# Side-chain requirements of a minibinder against Gloeobacter Glr3952

The starting design is a 74-residue minibinder that lays two helices against a largely helical surface of the Glr3952 protein from Gloeobacter. All structures here are models, and every statement about binding is a prediction drawn from the modeled interface rather than a measurement.

The target sequence, which may be one domain of the protein: MPRLSGFEIAESVQELSRLLRECVSTRGKERLQVLYLYKAGLMGCERDLAAFVGRNPSTVYRWLQCYRRGGLRRLLSPKSGGGRTAGIRGTVLDKLVAYLEAAQGFNSYKQVQAWLRNECGLEVSYKVVHATLRYRLGLRPSSGPPGTGNA

The starting binder: MSESDKEFNKLLKEAAKLLEEIRELARELGYDEKLFFKLIKIYVEIQIYGDIKEAEKLMKIIKEIVEELKKKAQ

The predicted pose of the binder on its target:
Amino acid sequence: MPRLSGFEIAESVQELSRLLRECVSTRGKERLQVLYLYKAGLMGCERDLAAFVGRNPSTVYRWLQCYRRGGLRRLLSPKSGGGRTAGIRGTVLDKLVAYLEAAQGFNSYKQVQAWLRNECGLEVSYKVVHATLRYRLGLRPSSGPPGTGNA
Amino acid sequence: MSESDKEFNKLLKEAAKLLEEIRELARELGYDEKLFFKLIKIYVEIQIYGDIKEAEKLMKIIKEIVEELKKKAQ
């Protein structure tokens, strides 16, 4: 199988190695493994790379096209709204934290879900919003007007 | 940046060179690439989850394989 022609990886082997060790998701690790093996000269075709990660070659081809179009950020960007560990990250997470600080909290997880859609253009599931706010940020919605706020 | 990280990365860089040599020698001898792919799988696991001790063990194994393949290629 011939090598992918006209394909260049901008990151060094050392940068890819560091990213692999820091990556917490299986999705990201698979994609970074493909780039790492190609950059290191250990595998040079989609068939070998796909066999290594246990995917169809067409899937690996699509990953490489994502990388070609937008580098690591596009390749590693969460696209589906179903990701449990990836969904609210980076600039969007920063905006969310700032919004919640300015409003001194939030009234419901659905309100935050709508805010993310309307203000950030991000579609994520209720479950992702709940996990992010409740467990990653340690926040709960306000109790409402009944007056027992410290309980 | 740490001394430990620099030595770990140095060993992995050296191991990658020897793994490429194993692939080339196997090709010259008409062998399939099953051994190479098994070694790459171990290499990547060490790169992600392993430490310098595991990298040293891998390096020892790889060096022995290179030496054996070179003898067969003479």

The binder's second helix supplies most of the contacts. Its F36, F37, I40 and K41 cover a patch formed by target L42, M43, D48 and F52. Further along, binder Y43, V44, Q47 and I48 extend the interface toward target Y36, Q33, L20 and S17, and the backbone of binder G50 hydrogen-bonds to target R21. From the first helix, binder F8 rests against target R21, while binder R23 forms a hydrogen bond to the backbone of target L42 and a salt bridge with target D48.

## The contact face of the second helix

The Q47Y change is predicted to diminish binding relative to the starting design. The original glutamine hydrogen-bonds to both the side chain and backbone of target S17, lies against target L20 and Y36, and bonds to target R21 through its own backbone. With tyrosine, the binder cannot be placed reliably. A rigid ring probably cannot reproduce the fit of the slender amide, and Q47 stays.

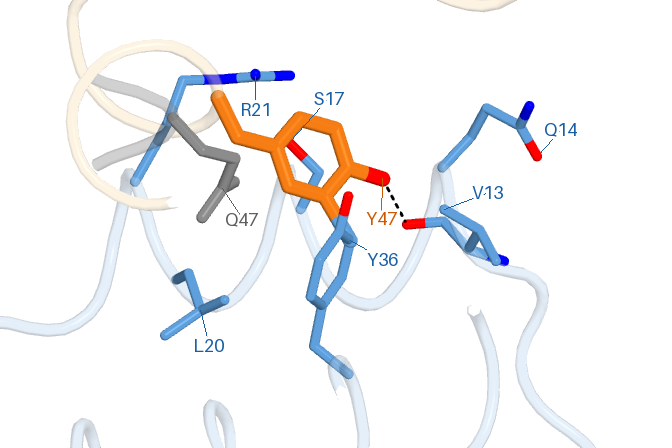
Q47Y beside target S17, L20, R21 and Y36, with the old side chain in gray, the new one in orange and target residues in blue. Throughout, dashed lines are the polar contacts of just the one model drawn; the text counts only contacts that most of the models share.

Y43F leaves predicted binding about the same. Removing the hydroxyl eliminates a hydrogen bond to target Y36, but the ring still lies against target Y36 and L42. Binder F8, I40 and I48 also lose some packing, at no evident net cost. The hydroxyl appears dispensable, though the change offers no advantage and is not kept.

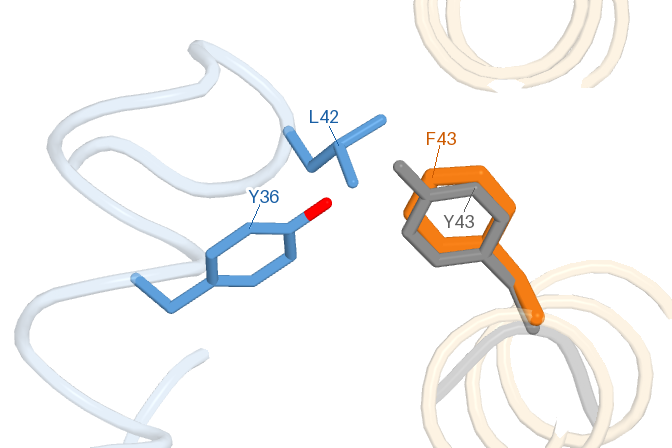
Y43F with target Y36 and L42.

For I40W, the prediction is diminished binding. Isoleucine fits among target L42, M43 and F52, whereas the tryptophan mutant has no dependable docked arrangement. Both residues are hydrophobic, so the likely difficulty is the bulk of the indole. The starting design remains the best so far.

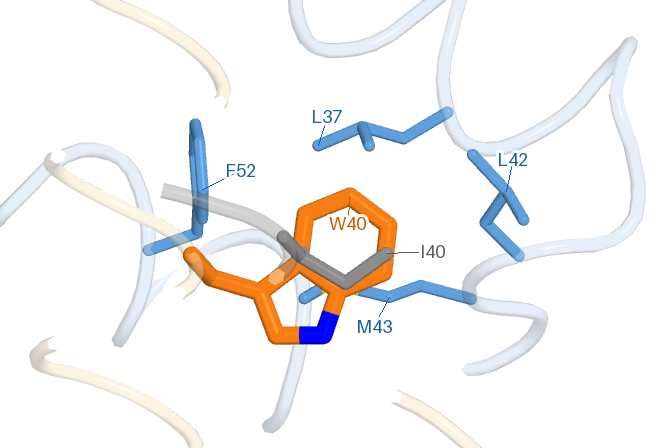
I40W among target L37, L42, M43 and F52.

## The target's loop and its surroundings

K13S, in the first helix, is predicted to boost binding. The lysine only grazes target Q14, and the serine makes no persistent contact with the target, so the contacts do not explain the gain. Removing a long, charged side chain from the rim may help indirectly. This mutant becomes the best design so far.

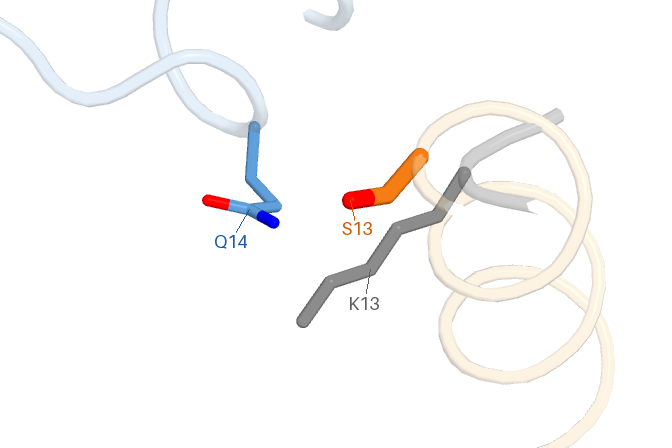
K13S near target Q14.

Added to that design, F37L is predicted to diminish binding. The phenylalanine lies against target M43, and with leucine the model no longer settles on a reliable complex. The broad aromatic face may provide coverage that a smaller, branched side chain cannot. F37 is retained.

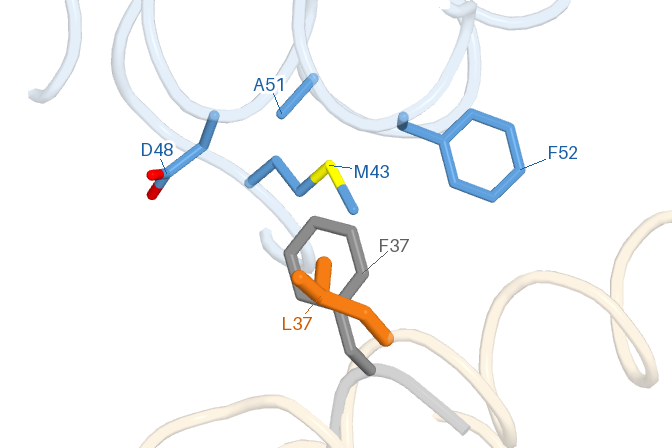
F37L with target M43, D48, A51 and F52.

A16I is predicted to diminish binding in the K13S background. Alanine touches target L42, but the isoleucine mutant cannot be positioned with confidence, leaving no new contacts from which to read a cause. The best design so far still carries K13S alone.

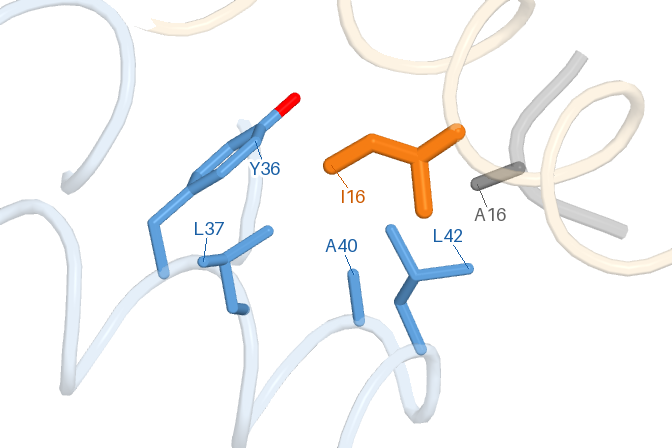
A16I with target Y36, L37, A40 and L42.

With E20K comes a large predicted boost in binding. The glutamate merely brushes target G41 and L42, whereas lysine lies along target G41 and hydrogen-bonds to the backbone of target A40. That alanine sits at the end of a helix, where exposed carbonyl oxygens generally favor a positively charged donor over a carboxylate. This complementarity plausibly accounts for the gain, and E20K is carried forward with K13S.

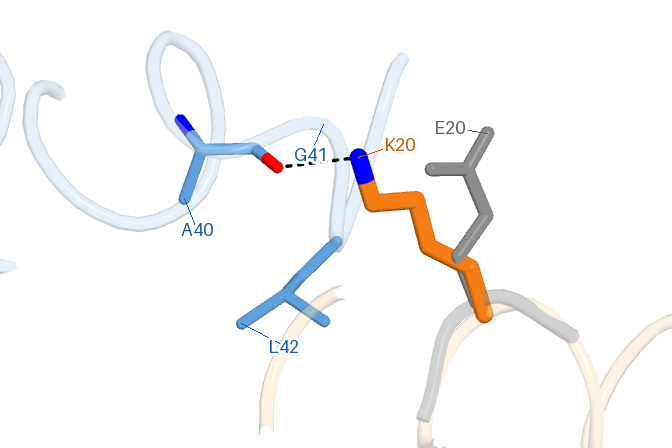
E20K beside target A40, G41 and L42.

Made in the design that contains K20, A16I is predicted to boost binding. Isoleucine keeps the alanine's contact with target L42 and also reaches target A40. The two backgrounds in which it has been tried differ only by E20K, so its effect depends on that neighbor, one helical turn away. Perhaps the lysine holds the first helix in a position where the added bulk fits. A16I joins the best design so far.

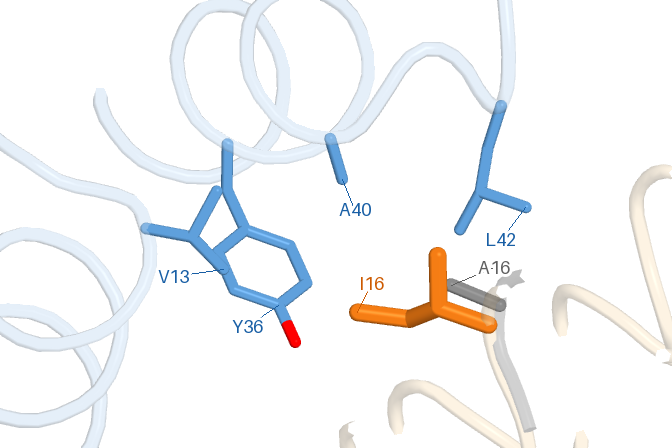
A16I with target V13, Y36, A40 and L42.

F37L, repeated on this updated design, is again predicted to diminish binding. Phenylalanine spans target M43 and D48, while leucine keeps only a glancing contact with M43. The agreement between backgrounds suggests that this site needs the reach of the ring, and the change is discarded.

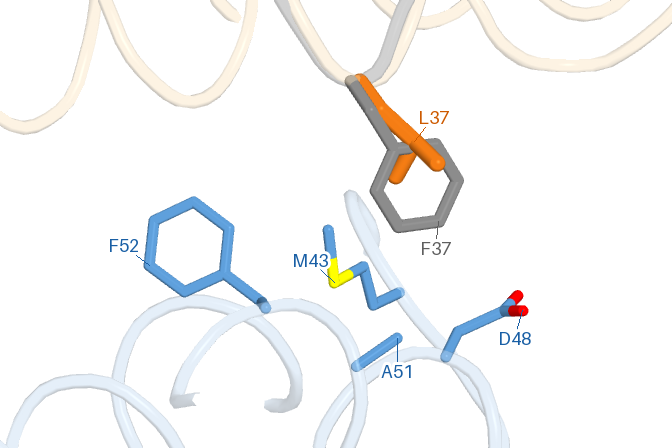
F37L beside target M43, D48, A51 and F52.

## The edge near target R21

I48L makes no appreciable difference to predicted binding. The binder's isoleucine contacts target L20 and Q33. Leucine keeps the first contact, loses the second and adds a backbone hydrogen bond to target R21, while binder Q47 slips away from target L20. These gains and losses may cancel, and the change is not adopted.

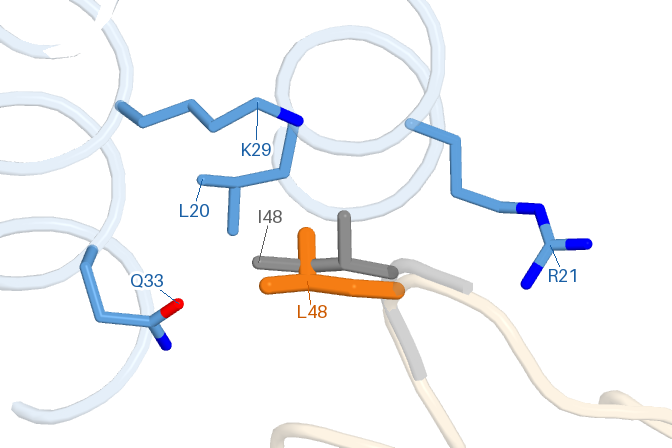
I48L among target L20, R21, K29 and Q33.

The F8D mutant is predicted to diminish binding. In the best design so far, binder F8 only skims target R21, and aspartate finds no lasting partner. The effects spread, however: binder N9 and L12 gain contacts around target V13 and Q14, binder Y43 leaves target L42, and binder Q47 loses its packing against target S17 and its bond to that residue's backbone. The cost may therefore come from a shift in how the binder sits. F8 stays.

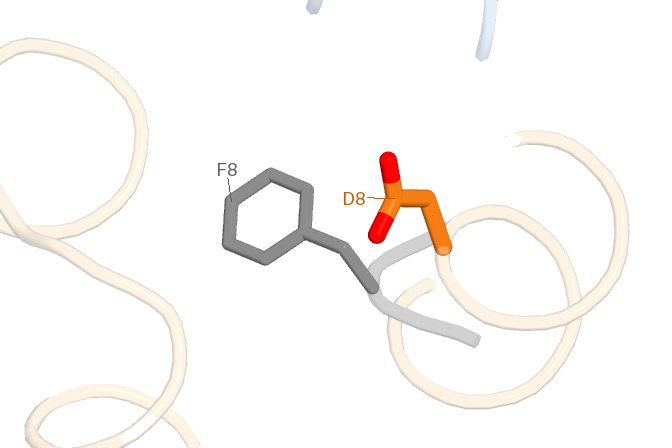
F8D, with the old binder overlaid on the new pose and no target residue near enough to be drawn.

## The stretch from target Y36 to L42

Predicted binding diminishes with L19M, in the first helix. Both leucine and methionine contact target L42, and the only contact lost is between that residue and binder Y43. Methionine's greater flexibility could make it a poorer support, but the contacts give no firm explanation. The leucine is kept.

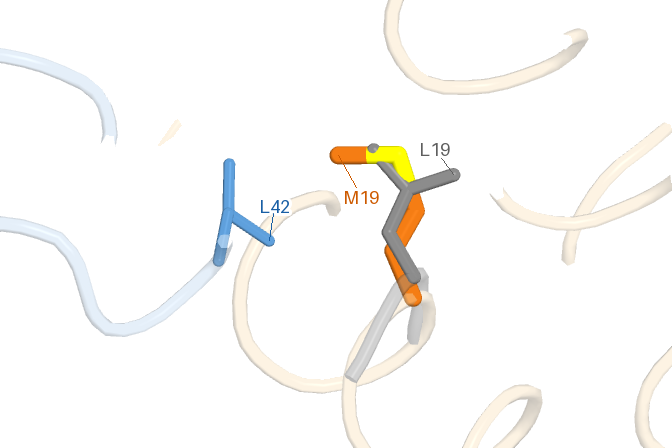
L19M next to target L42.

Y43A is predicted to diminish binding greatly. Alanine gives up both the hydrogen bond to target Y36 and the packing against target Y36 and L42. Binder Q47 picks up a hydrogen bond to target Y36 but loses its hold on target L20 and the S17 backbone, and binder I40 parts from target M43. Since phenylalanine is tolerated in the starting design, the ring seems to be the important part of Y43, which is retained.

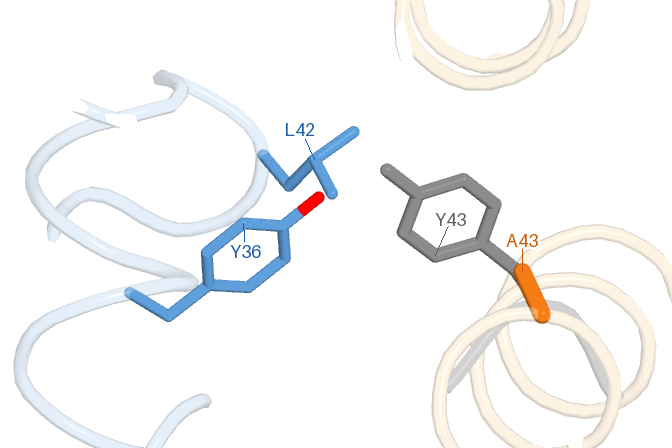
Y43A with target Y36 and L42.

K20A sharply diminishes predicted binding. The hydrogen bond to the target A40 backbone and the contact with target G41 disappear, leaving a faint touch on target L42, from which binder Y43 also separates. The benefit of E20K thus appears to come from what lysine supplies, beyond simply removing a negative charge. The binder keeps K20.

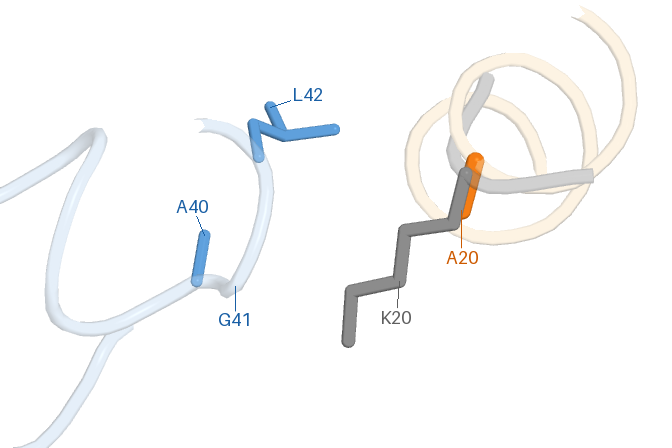
K20A beside target A40, G41 and L42.

## The surface around target L20 and R21

I48M is predicted to boost binding. Methionine meets the same target residues as isoleucine, L20 and Q33, so the identity of the partners does not explain the gain. Its unbranched chain may fit between them more comfortably than isoleucine does, while keeping the Q33 contact that leucine loses. This mutant becomes the best design so far.

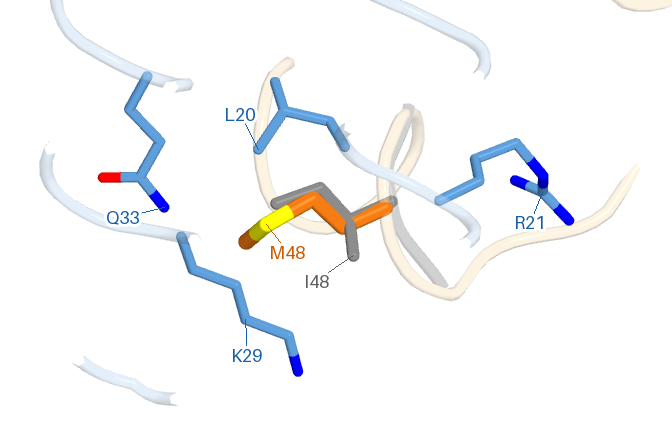
I48M among target L20, R21, K29 and Q33.

On that design, F8Y is predicted to diminish binding. Phenylalanine here lies against target R21, and tyrosine replaces that packing with a hydrogen bond to the same residue. An exposed hydrogen bond competes with water and may not repay the lost contact. Together with F8D, this suggests a preference for a nonpolar ring, and F8 is retained.

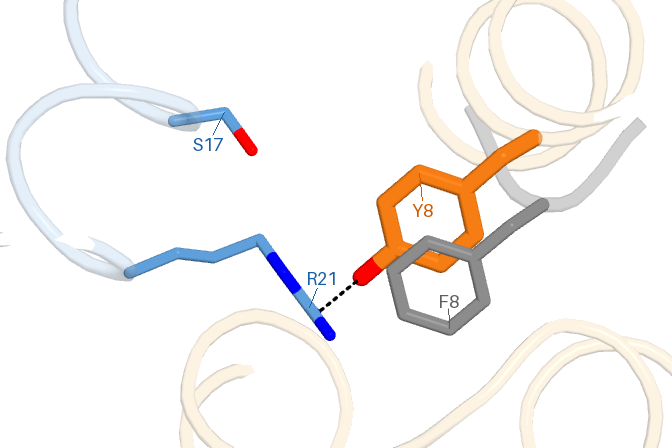
F8Y near target S17 and R21.

## The interface as a whole

The best design overall combines K13S, A16I, E20K and I48M. Its interface is modeled with confidence, and it is predicted to bind far better than the starting design.

Its sequence: MSESDKEFNKLLSEAIKLLKEIRELARELGYDEKLFFKLIKIYVEIQMYGDIKEAEKLMKIIKEIVEELKKKAQ

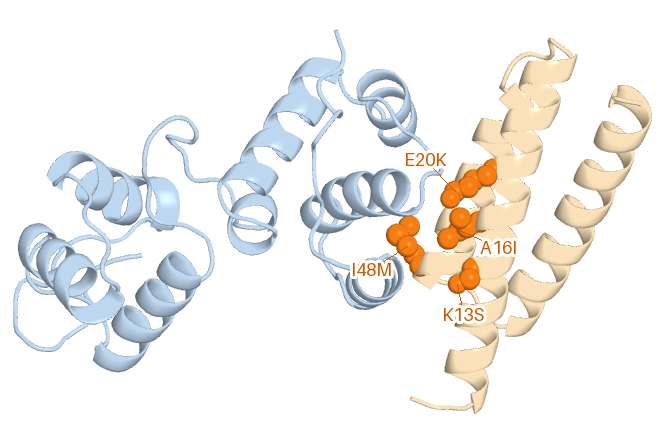
The final complex, with the target in pale blue, the binder in pale orange and the side chains changed by K13S, A16I, E20K and I48M as orange spheres.

The predictions favor a closely fitted, mostly hydrophobic second helix. They call for phenylalanine at binder position 37 against target M43, isoleucine at 40 among target L42, M43 and F52, and an aromatic ring at 43 against target Y36. Glutamine at binder position 47 supplies hydrogen bonds to target S17, and methionine is the best of the residues tried at 48.

On the first helix, the strongest predicted preference is for lysine at position 20, directed at the backbone of target A40. Isoleucine at binder position 16 helps alongside that lysine, and serine at 13, leucine at 19 and phenylalanine at 8 are preferred to the alternatives tried. Binder R23, K41, V44 and G50 also contact the target in the final model, as does Y49 through a hydrogen bond to target K29, but their contributions are untested.

The predictions disfavor large rings at binder positions 40 and 47, trimming the side chains at 20, 37 or 43, polar replacements at 8, and pairing isoleucine at 16 with glutamate at 20.